# A nanobody against a DUF4267 domain-containing protein

The target was a DUF4267 domain-containing protein from an Actinomycetes bacterium.

Target sequence: MEDRELATLLGWTRIGVGAAFVMAPAKTSKLWMGENVDSVFTRMAGRTLGARDLALGVGLLTAIRRDSPARGWLEAGVLADSVDTFSATVGLRRLPKIRSLLFIAAGAGSVVAGRRLTGSGDLA

Starting nanobody, numbered sequentially along the chain: EVQLVESGGGLVQAGESLRLSCAASGSDIKYYTAGWYRQPPGKQREGVAAIHKNGRIGYAESVKGRFAISKANAKNTVYLQMNSLRPEDTAVYYCKVRDDDTPYWGQGTQVTVSS

Co-folded model of the target and the binder:
Amino acid sequence: MEDRELATLLGWTRIGVGAAFVMAPAKTSKLWMGENVDSVFTRMAGRTLGARDLALGVGLLTAIRRDSPARGWLEAGVLADSVDTFSATVGLRRLPKIRSLLFIAAGAGSVVAGRRLTGSGDLA
Amino acid sequence: EVQLVESGGGLVQAGESLRLSCAASGSDIKYYTAGWYRQPPGKQREGVAAIHKNGRIGYAESVKGRFAISKANAKNTVYLQMNSLRPEDTAVYYCKVRDDDTPYWGQGTQVTVSS
């Protein structure tokens, strides 16, 4: 998969994940954590997390379509994914093991893809 | 349909220079974003340099300061000047052009840098 195609996929993935958290924060959080933790805190945290991913995804796709530098959006995405992966790893003992390992693997994959893309001359 | 032919690859020693050329036919490349990708042995293809339609030039951090991309619209040709070559620059180098989302690729030219 070439750099531009991969970056486009990453952008749409962030939009999809972000939209799920904004529109259904408790349900989306349950998919990740395995337990129903519906509360005011969960809904607020889910919506703000979703907004983060939406902004990163929209920013990345806009940069790609306008032939603007995408590197800043990719670096911000790597930071966000790294923190998410770290948080899931630290919380692994207190979270559902299988779901957490799957999310850690997906997060690590996103970090690797994002770091590859931040180095791309095509997207700079 | 755009057709691309790369040339200028070869075997060189570390520290030497090479100039890659990419001759385009079938369309005028001034209306395209043009660039170079490379695929090192056993690794995925990565973007090296691009000249965007708006004239903006981008480089991979690993080659910034050593490589220079240029475009000669009159010759319908894209160039990659590669200076201070290192063994890690060894790869098959591909020319790429795109108008929007439709990419066109060359066949690739091998660049090998020995230490």
């Amino acid at each position: 998969m070439e750099d531009r195609e991969l970056a486009t996929l990453l952008g749409w993935t962030r939009i999809g994940v972000g939209a799920a958290f904004v529109m259904a924060p408790a349900k989306t959080s349950k998919l990740w954590m395995g337990e129903n933790v519906d509360s005011v805190f969960t809904r607020m945290a889910g919506r703000t997390l979703g907004a983060r991913d939406l902004a990163l995804g929209v920013g990345l796709l806009t940069a790609i379509r306008r032939d603007s530098p995408a590197r800043g959006w990719l670096e911000a995405g790597v930071l966000a994914d790294s923190v998410d992966t770290f948080s899931a790893t630290v919380g692994l003992r207190r979270l559902p093991k299988i779901r957490s390992l799957l999310f850690i693997a997906a997060g690590a994959g996103s970090v690797v893809a994002g770091r590859r893309l931040t180095g791309s001359g095509d997207l700079a | 349909e755009v057709q691309l032919v790369e040339s200028g690859g070869g075997l060189v020693q570390a520290g030497e220079s090479l100039r890659l050329s990419c001759a385009a036919s079938g369309s005028d490349i001034k209306y395209y974003t043009a660039g170079w990708y490379r695929q090192p042995p056993g690794k995925q293809r990565e973007g090296v340099a691009a000249i965007h339609k708006n004239g903006r030039i981008g480089y991979a951090e690993s080659v910034k300061g050593r490589f220079a991309i240029s475009k000669a619209n009159a010759k319908n040709t894209v160039y990659l000047q590669m200076n201070s070559l290192r063994p890690e620059d060894t790869a098959v180098y591909y020319c790429k052009v795109r108008d929007d989302d439709t990419p066109y690729w060359g066949q690739g030219t091998q660049v090998t840098v020995s230490s």

Every structure and effect described here came from computational prediction, not measurement.

## CDR2 and CDR3 around the target's Asp67

The first round changed the binder's Arg56 to Tyr and Arg98 to Asp. Arg56, in CDR2, had hydrogen-bonded to the backbone of target Asp67, Ser68 and Ala124 and rested against Ser68 and Pro69. Arg98, in CDR3, had formed salt bridges with target Asp67 and Asp122 while lying against the like-charged Arg4. The pair was expected to weaken the complex. No reliable binding arrangement emerged. Placing an acid between two target acids was a plausible cause, though either change could have contributed.

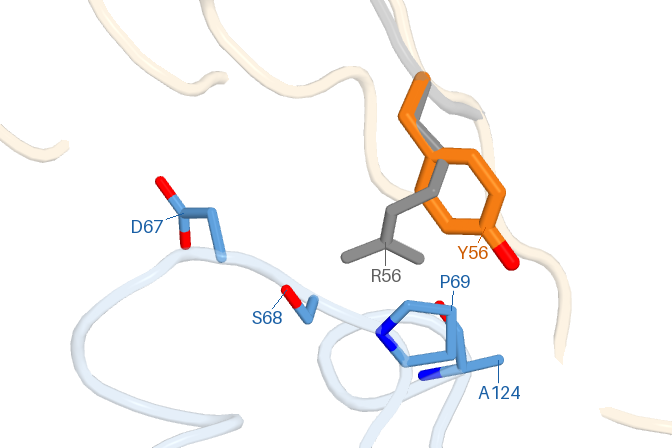
Arg56 to Tyr is overlaid on the earlier pose near Asp67, Ser68, Pro69 and Ala124, with the old side chain gray, the new one orange and target residues blue. The close-ups each come from a single predicted structure, whose polar contacts are dashed; the text goes by what most predictions agree on, which may be fewer bonds.

Round 2 changed Tyr59 to Thr, at a CDR2 position that only grazed target Gly121 and Ala124. Following this change, predicted binding was about the same, and the starting nanobody remained the best design so far. Threonine made the same faint contacts, suggesting that the aromatic ring had contributed little.

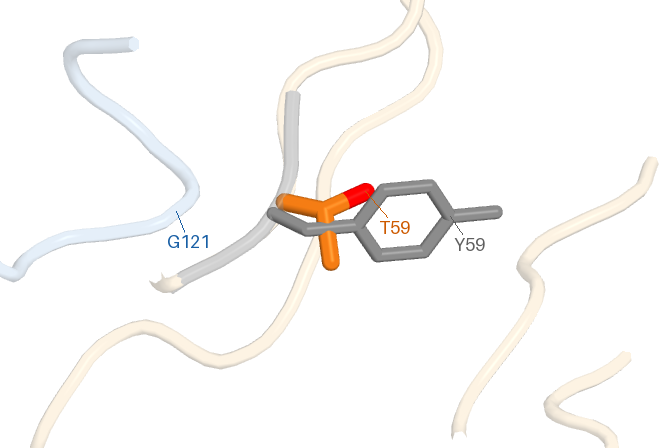
Tyr59 to Thr is shown beside target Gly121.

Round 3 combined Ala50 to Ile with Arg98 to Lys. Ala50, in CDR2, had lightly brushed target Gly121 and Asp122, while Arg98 had bridged the two aspartates. The variant was predicted to bind less tightly than the best design so far, and its placement was uncertain. Lysine keeps the charge but lacks arginine's broad, branched tip, which can engage two acids at once. Isoleucine might also have crowded the target.

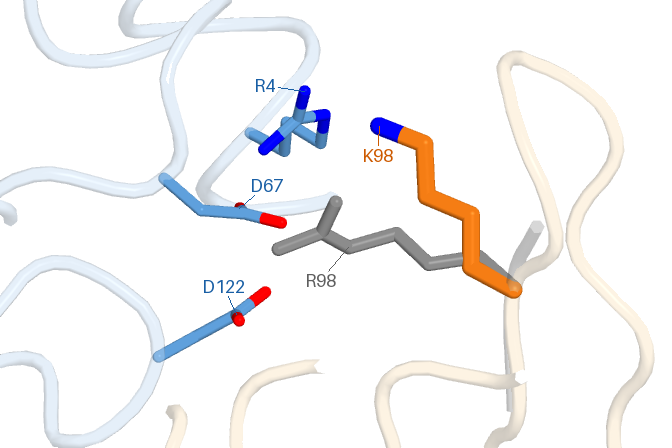
Arg98 to Lys is overlaid on the earlier pose with target Arg4, Asp67 and Asp122.

Round 4 changed Arg56 to Leu and Gly58 to Lys in CDR2. Arg56 had donated hydrogen bonds to the target backbone, and Gly58 had skimmed target Gly121 and Ala124. These changes were expected to weaken the complex. No dependable pose was found, but leucine's side chain cannot form hydrogen bonds, and lysine may have needed more room than glycine left.

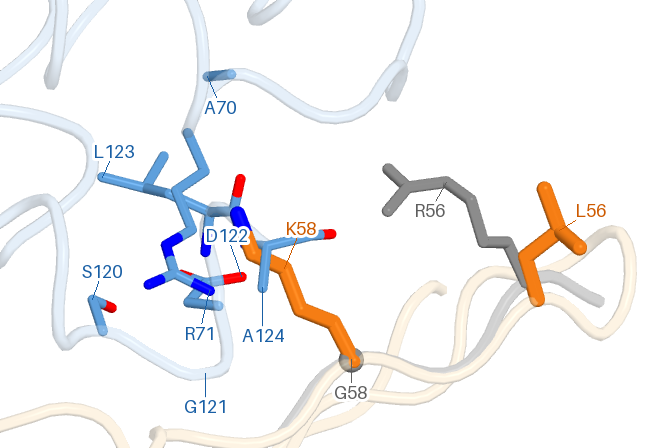
Arg56 to Leu and Gly58 to Lys are overlaid on the earlier pose near target Ala70, Arg71 and Ser120 through Ala124.

Round 5 paired His52 to Asn with Tyr59 to Val, both in CDR2. His52 had leaned on target Asp67, and Tyr59 had scarcely met the target. Predicted binding fell, with no trustworthy arrangement. Since the similarly shaped threonine had been tolerated at 59, the change at 52 was the likelier cause, although it was not tested alone.

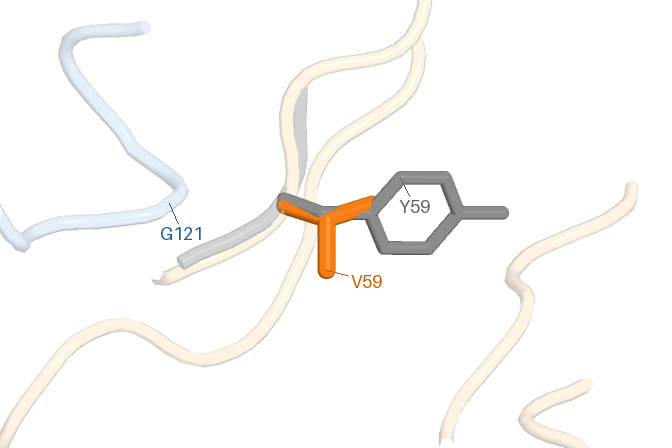
Tyr59 to Val is shown near target Gly121.

## CDR3 and its neighbours

Round 6 changed Thr102 to Pro and Pro103 to Asp, two CDR3 residues without persistent target contacts. The variant was predicted to bind less tightly than the best design so far. It could not be placed with confidence, and lost contacts offered no explanation. Moving a proline could have reshaped the loop, and the added negative charge was another suspect.

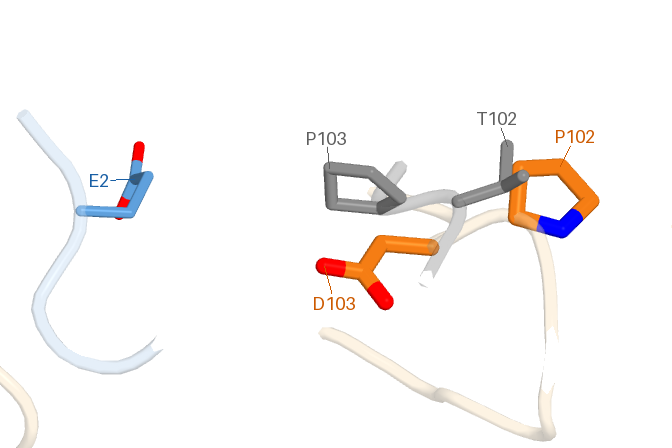
Thr102 to Pro and Pro103 to Asp are shown with target Glu2.

Round 7 changed only Lys96 to Glu. This CDR3 lysine had formed salt bridges with target Glu2 and Asp122. The change was expected to weaken the complex, and it left no reliable pose. Reversing the charge probably turned two attractions into repulsions, good evidence that this spot suited a positive side chain.

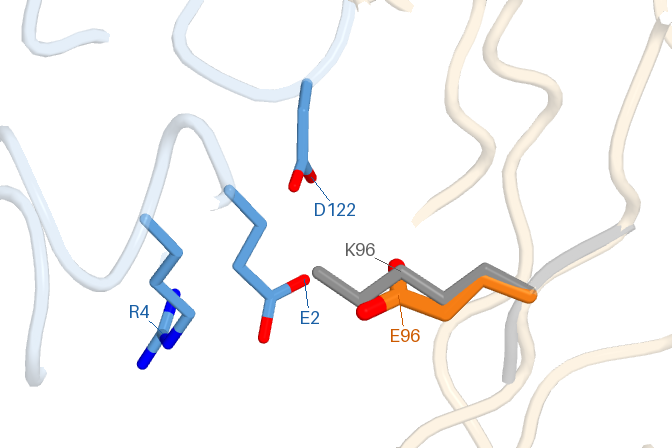
Lys96 to Glu is overlaid on the earlier pose with target Glu2, Arg4 and Asp122.

Round 8 combined Gly58 to His with Asp101 to Gln. Gly58 had sat at the edge of target Gly121 and Ala124, while Asp101, in CDR3, had no lasting contact. Following these changes, modelled binding was impaired and the arrangement was unresolved. Crowding at 58 would fit both this round and round 4, but each included a second change.

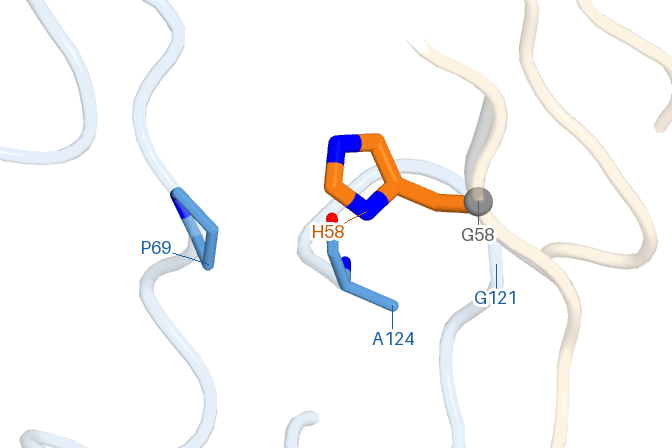
Gly58 to His is overlaid on the earlier pose near target Pro69, Gly121 and Ala124.

## The three loops and the rim of the interface

Round 9 changed Thr33 to Ser and Arg56 to Tyr. Thr33, in CDR1, had hydrogen-bonded to target Asp67, beside the stretch of backbone held by Arg56. The variant was predicted to bind less tightly and had no convincing pose. Serine retains a hydroxyl, so suspicion fell more on tyrosine, which cannot reproduce arginine's several hydrogen-bond donors.

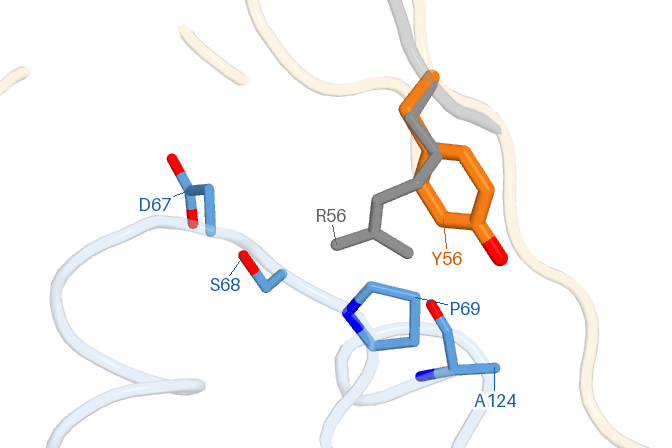
Arg56 to Tyr is overlaid on the earlier pose with target Asp67, Ser68, Pro69 and Ala124.

Round 10 changed Asn54 to Arg in CDR2, where asparagine had made glancing contact with target Arg66 and Asp67. The change was expected to leave the complex about as strong, and it was not kept. Arginine found no stable partner, so being near an acid did not guarantee a salt bridge. Elsewhere, the backbone of binder Tyr59 gained a hydrogen bond to target Arg71.

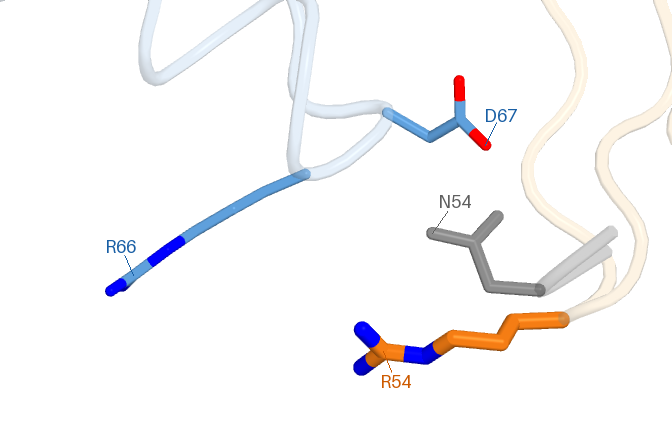
Asn54 to Arg is shown near target Arg66 and Asp67.

Round 11 tested Pro103 to Asp alone, replacing a residue that had no consistent hold on the target. Following this change, predicted binding declined, without a credible pose. Aspartate could therefore have accounted for round 6 by itself. One possible reason was repulsion from the target's acidic N-terminus, around Glu2.

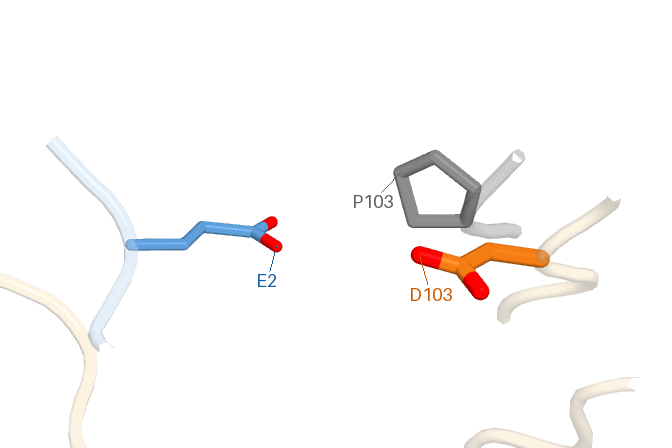
Pro103 to Asp is shown with target Glu2.

Round 12 changed Arg56 to His and Gly58 to Leu, replacing the binder's link to the backbone of target Asp67, Ser68 and Ala124 and its light touch on Gly121. The variant was predicted to bind less tightly than the best design so far. Its position was uncertain. Histidine's shorter reach and leucine's bulk were both plausible causes, consistent with the earlier changes at these sites.

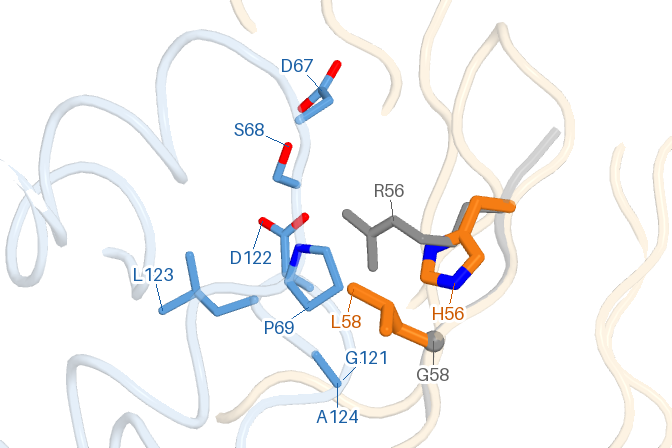
Arg56 to His and Gly58 to Leu are overlaid on the earlier pose near target Asp67 through Pro69 and Gly121 through Ala124.

Round 13 changed Asp101 to Tyr, at a CDR3 position with no regular target partner. This was expected to weaken the complex, and no secure arrangement appeared. The contacts did not explain the result. Aspartate may have supported the loop's shape or complemented nearby target arginines from a distance, and its removal could also have mattered in round 8.

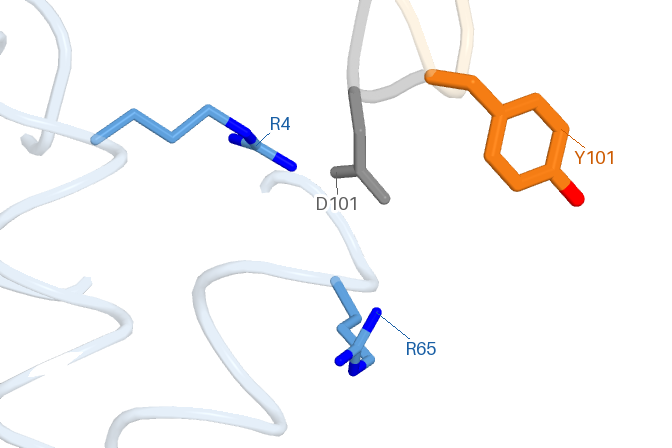
Asp101 to Tyr is overlaid on the earlier pose with target Arg4 and Arg65.

Round 14 paired Asn54 to Glu with Lys96 to Phe. Asn54 had brushed target Arg66 and Asp67, and Lys96 had bridged target Glu2 and Asp122. Modelled binding was impaired, with no dependable pose. As in round 7, losing lysine's charge was a likely reason, although the new acid near Asp67 may have added to it.

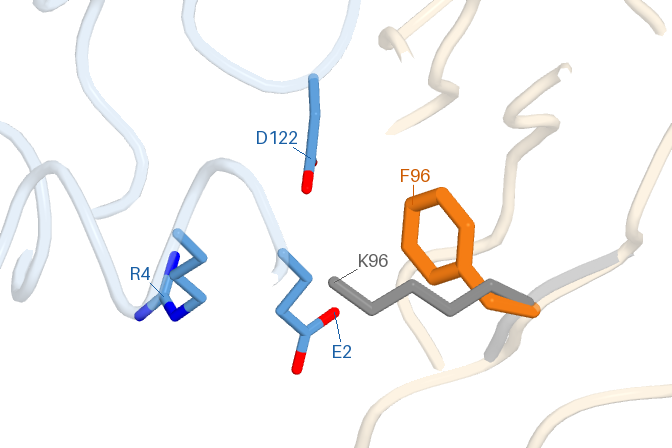
Lys96 to Phe is overlaid on the earlier pose with target Glu2, Arg4 and Asp122.

Round 15 changed Tyr32 to Leu in CDR1 and Thr102 to Pro in CDR3. Neither original residue had stayed in contact with the target. The variant was predicted to bind less tightly and could not be positioned reliably. With no interface contact to blame, altered loop shape was only a guess.

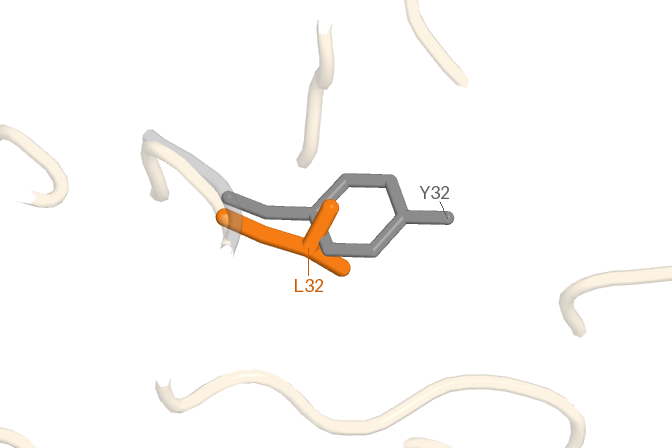
Tyr32 to Leu is overlaid on the earlier pose, with no target residue close enough to draw.

## Facing the target's two ends and Asp67

Round 16 changed Tyr59 to Leu, revisiting the residue that grazed target Gly121 and Ala124. The change was expected to strengthen the complex, and this variant became the best design so far. The backbone of Leu59 hydrogen-bonded to target Arg71. The binder's framework Tyr37 gained a hydrogen bond to target Glu2, while Arg56 lost its bond to target Ser68. The Arg71 bond had also appeared in round 10 without benefit, so leucine may instead have helped through a small shift in the overall fit.

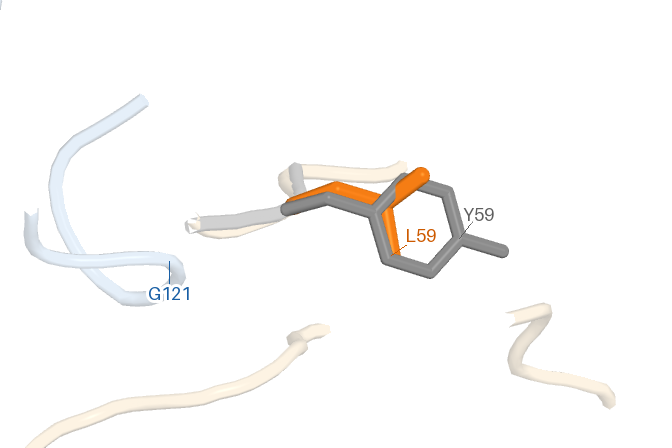
Tyr59 to Leu is shown beside target Gly121.

Round 17 added His52 to Arg and Pro103 to Tyr to the Leu59 design. His52 had been resting against target Asp67 and hydrogen-bonding to it, while Pro103 had no steady partner. Following these changes, predicted binding improved greatly, and both were carried forward.

Arg52 formed a salt bridge with target Asp67 and reached the backbone of Asp122 and Ala124, despite approaching the target's positive Arg4. Tyr103 hydrogen-bonded to target Glu5. Binder Ala50 also settled against Asp122, and binder Glu61 gained a backbone-to-backbone bond with target Gly119. Both new side chains offered hydrogen-bond donors to an acidic surface, which probably helped, but this round could not divide the credit.

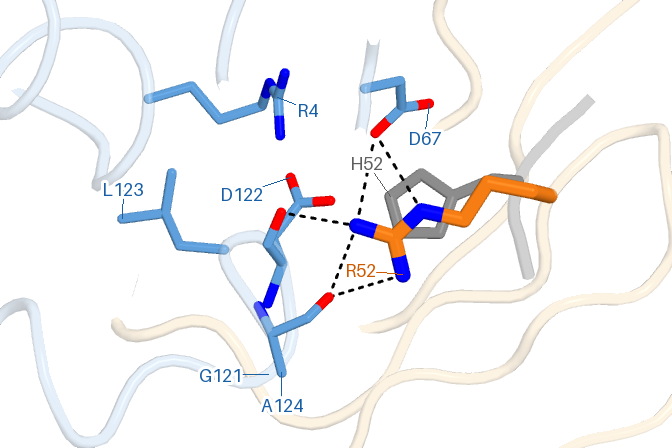
His52 to Arg is shown with target Arg4, Asp67 and Gly121 through Ala124.

Round 18 changed Arg52 to Tyr, replacing the side chain that linked target Asp67 to the target's C-terminal tail. The variant was predicted to bind far less tightly than the best design so far. Tyrosine still lay against Asp67 and bonded to the backbone of Asp122, but the salt bridge and the Ala124 bond disappeared. So did the bonds from binder Tyr37 to target Glu2 and binder Glu61 to target Gly119. Arginine's charge and reach appeared to help seat the wider interface.

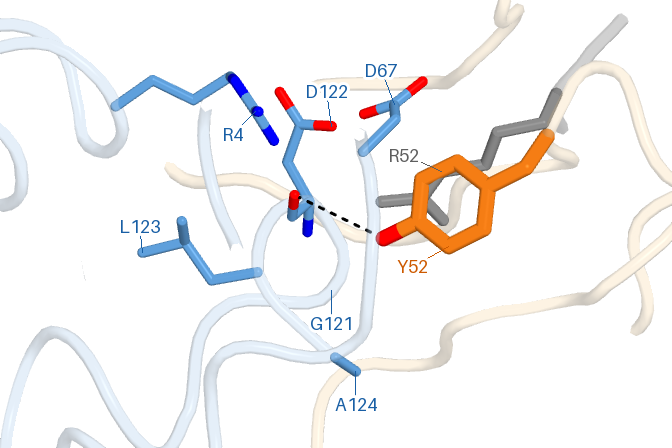
Arg52 to Tyr is shown with target Arg4, Asp67 and Gly121 through Ala124.

Round 19 returned to the Arg52 design and changed Arg98 to Tyr. Arg98 had still bridged target Asp67 and Asp122 beside Arg4. The change was expected to weaken the complex severely, and no reliable pose remained. Together with the aspartate and lysine variants, this suggested that the site wanted both arginine's charge and its shape.

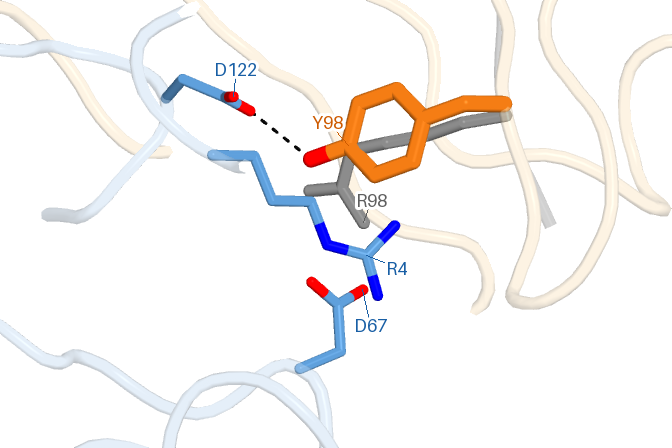
Arg98 to Tyr is shown with target Arg4, Asp67 and Asp122.

## What this target wants from a binder

The best design overall came from round 17 and carried His52 to Arg, Tyr59 to Leu and Pro103 to Tyr. It was predicted to bind far better than the starting nanobody, with moderate confidence in its interface.

Final sequence: EVQLVESGGGLVQAGESLRLSCAASGSDIKYYTAGWYRQPPGKQREGVAAIRKNGRIGLAESVKGRFAISKANAKNTVYLQMNSLRPEDTAVYYCKVRDDDTYYWGQGTQVTVSS

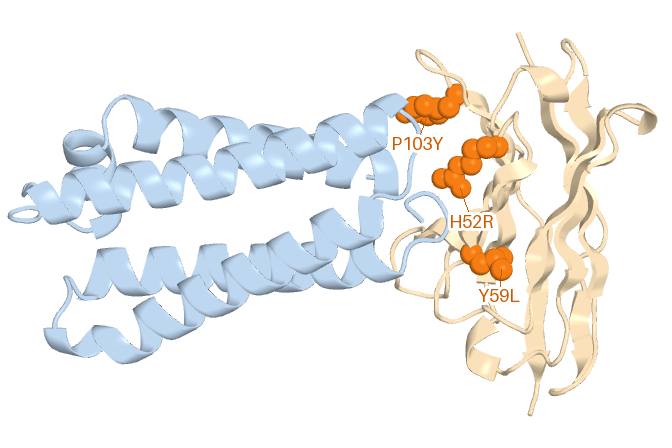
The final complex is shown with the target pale blue, the binder pale orange and the changed side chains as orange spheres.

The predictions favored positive, hydrogen-bond-donating side chains facing the acidic patch formed by target Glu2, Asp67 and Asp122. The binder's Arg52, Lys96 and Arg98 had the clearest support, each from a single change. Arg56 appeared to suit the exposed target backbone, although it was only ever replaced alongside another residue.

Around this core, the models favored leucine at binder position 59 and accommodated a tyrosine at 103 reaching target Glu5. Binder Thr33 held target Asp67, and the framework added contacts that were never tested directly: Tyr37 with target Glu2 and Asp122, Gly47 with Asp3 and Gly121, Glu61 with Arg71, and Trp105 with Glu2.

The predictions argued against acids at binder positions 96 and 103, tyrosine at 52, 98 or 101 and, less certainly, bulky residues at 58. They also favored caution in CDR3, where even residues without steady target contacts proved sensitive to change.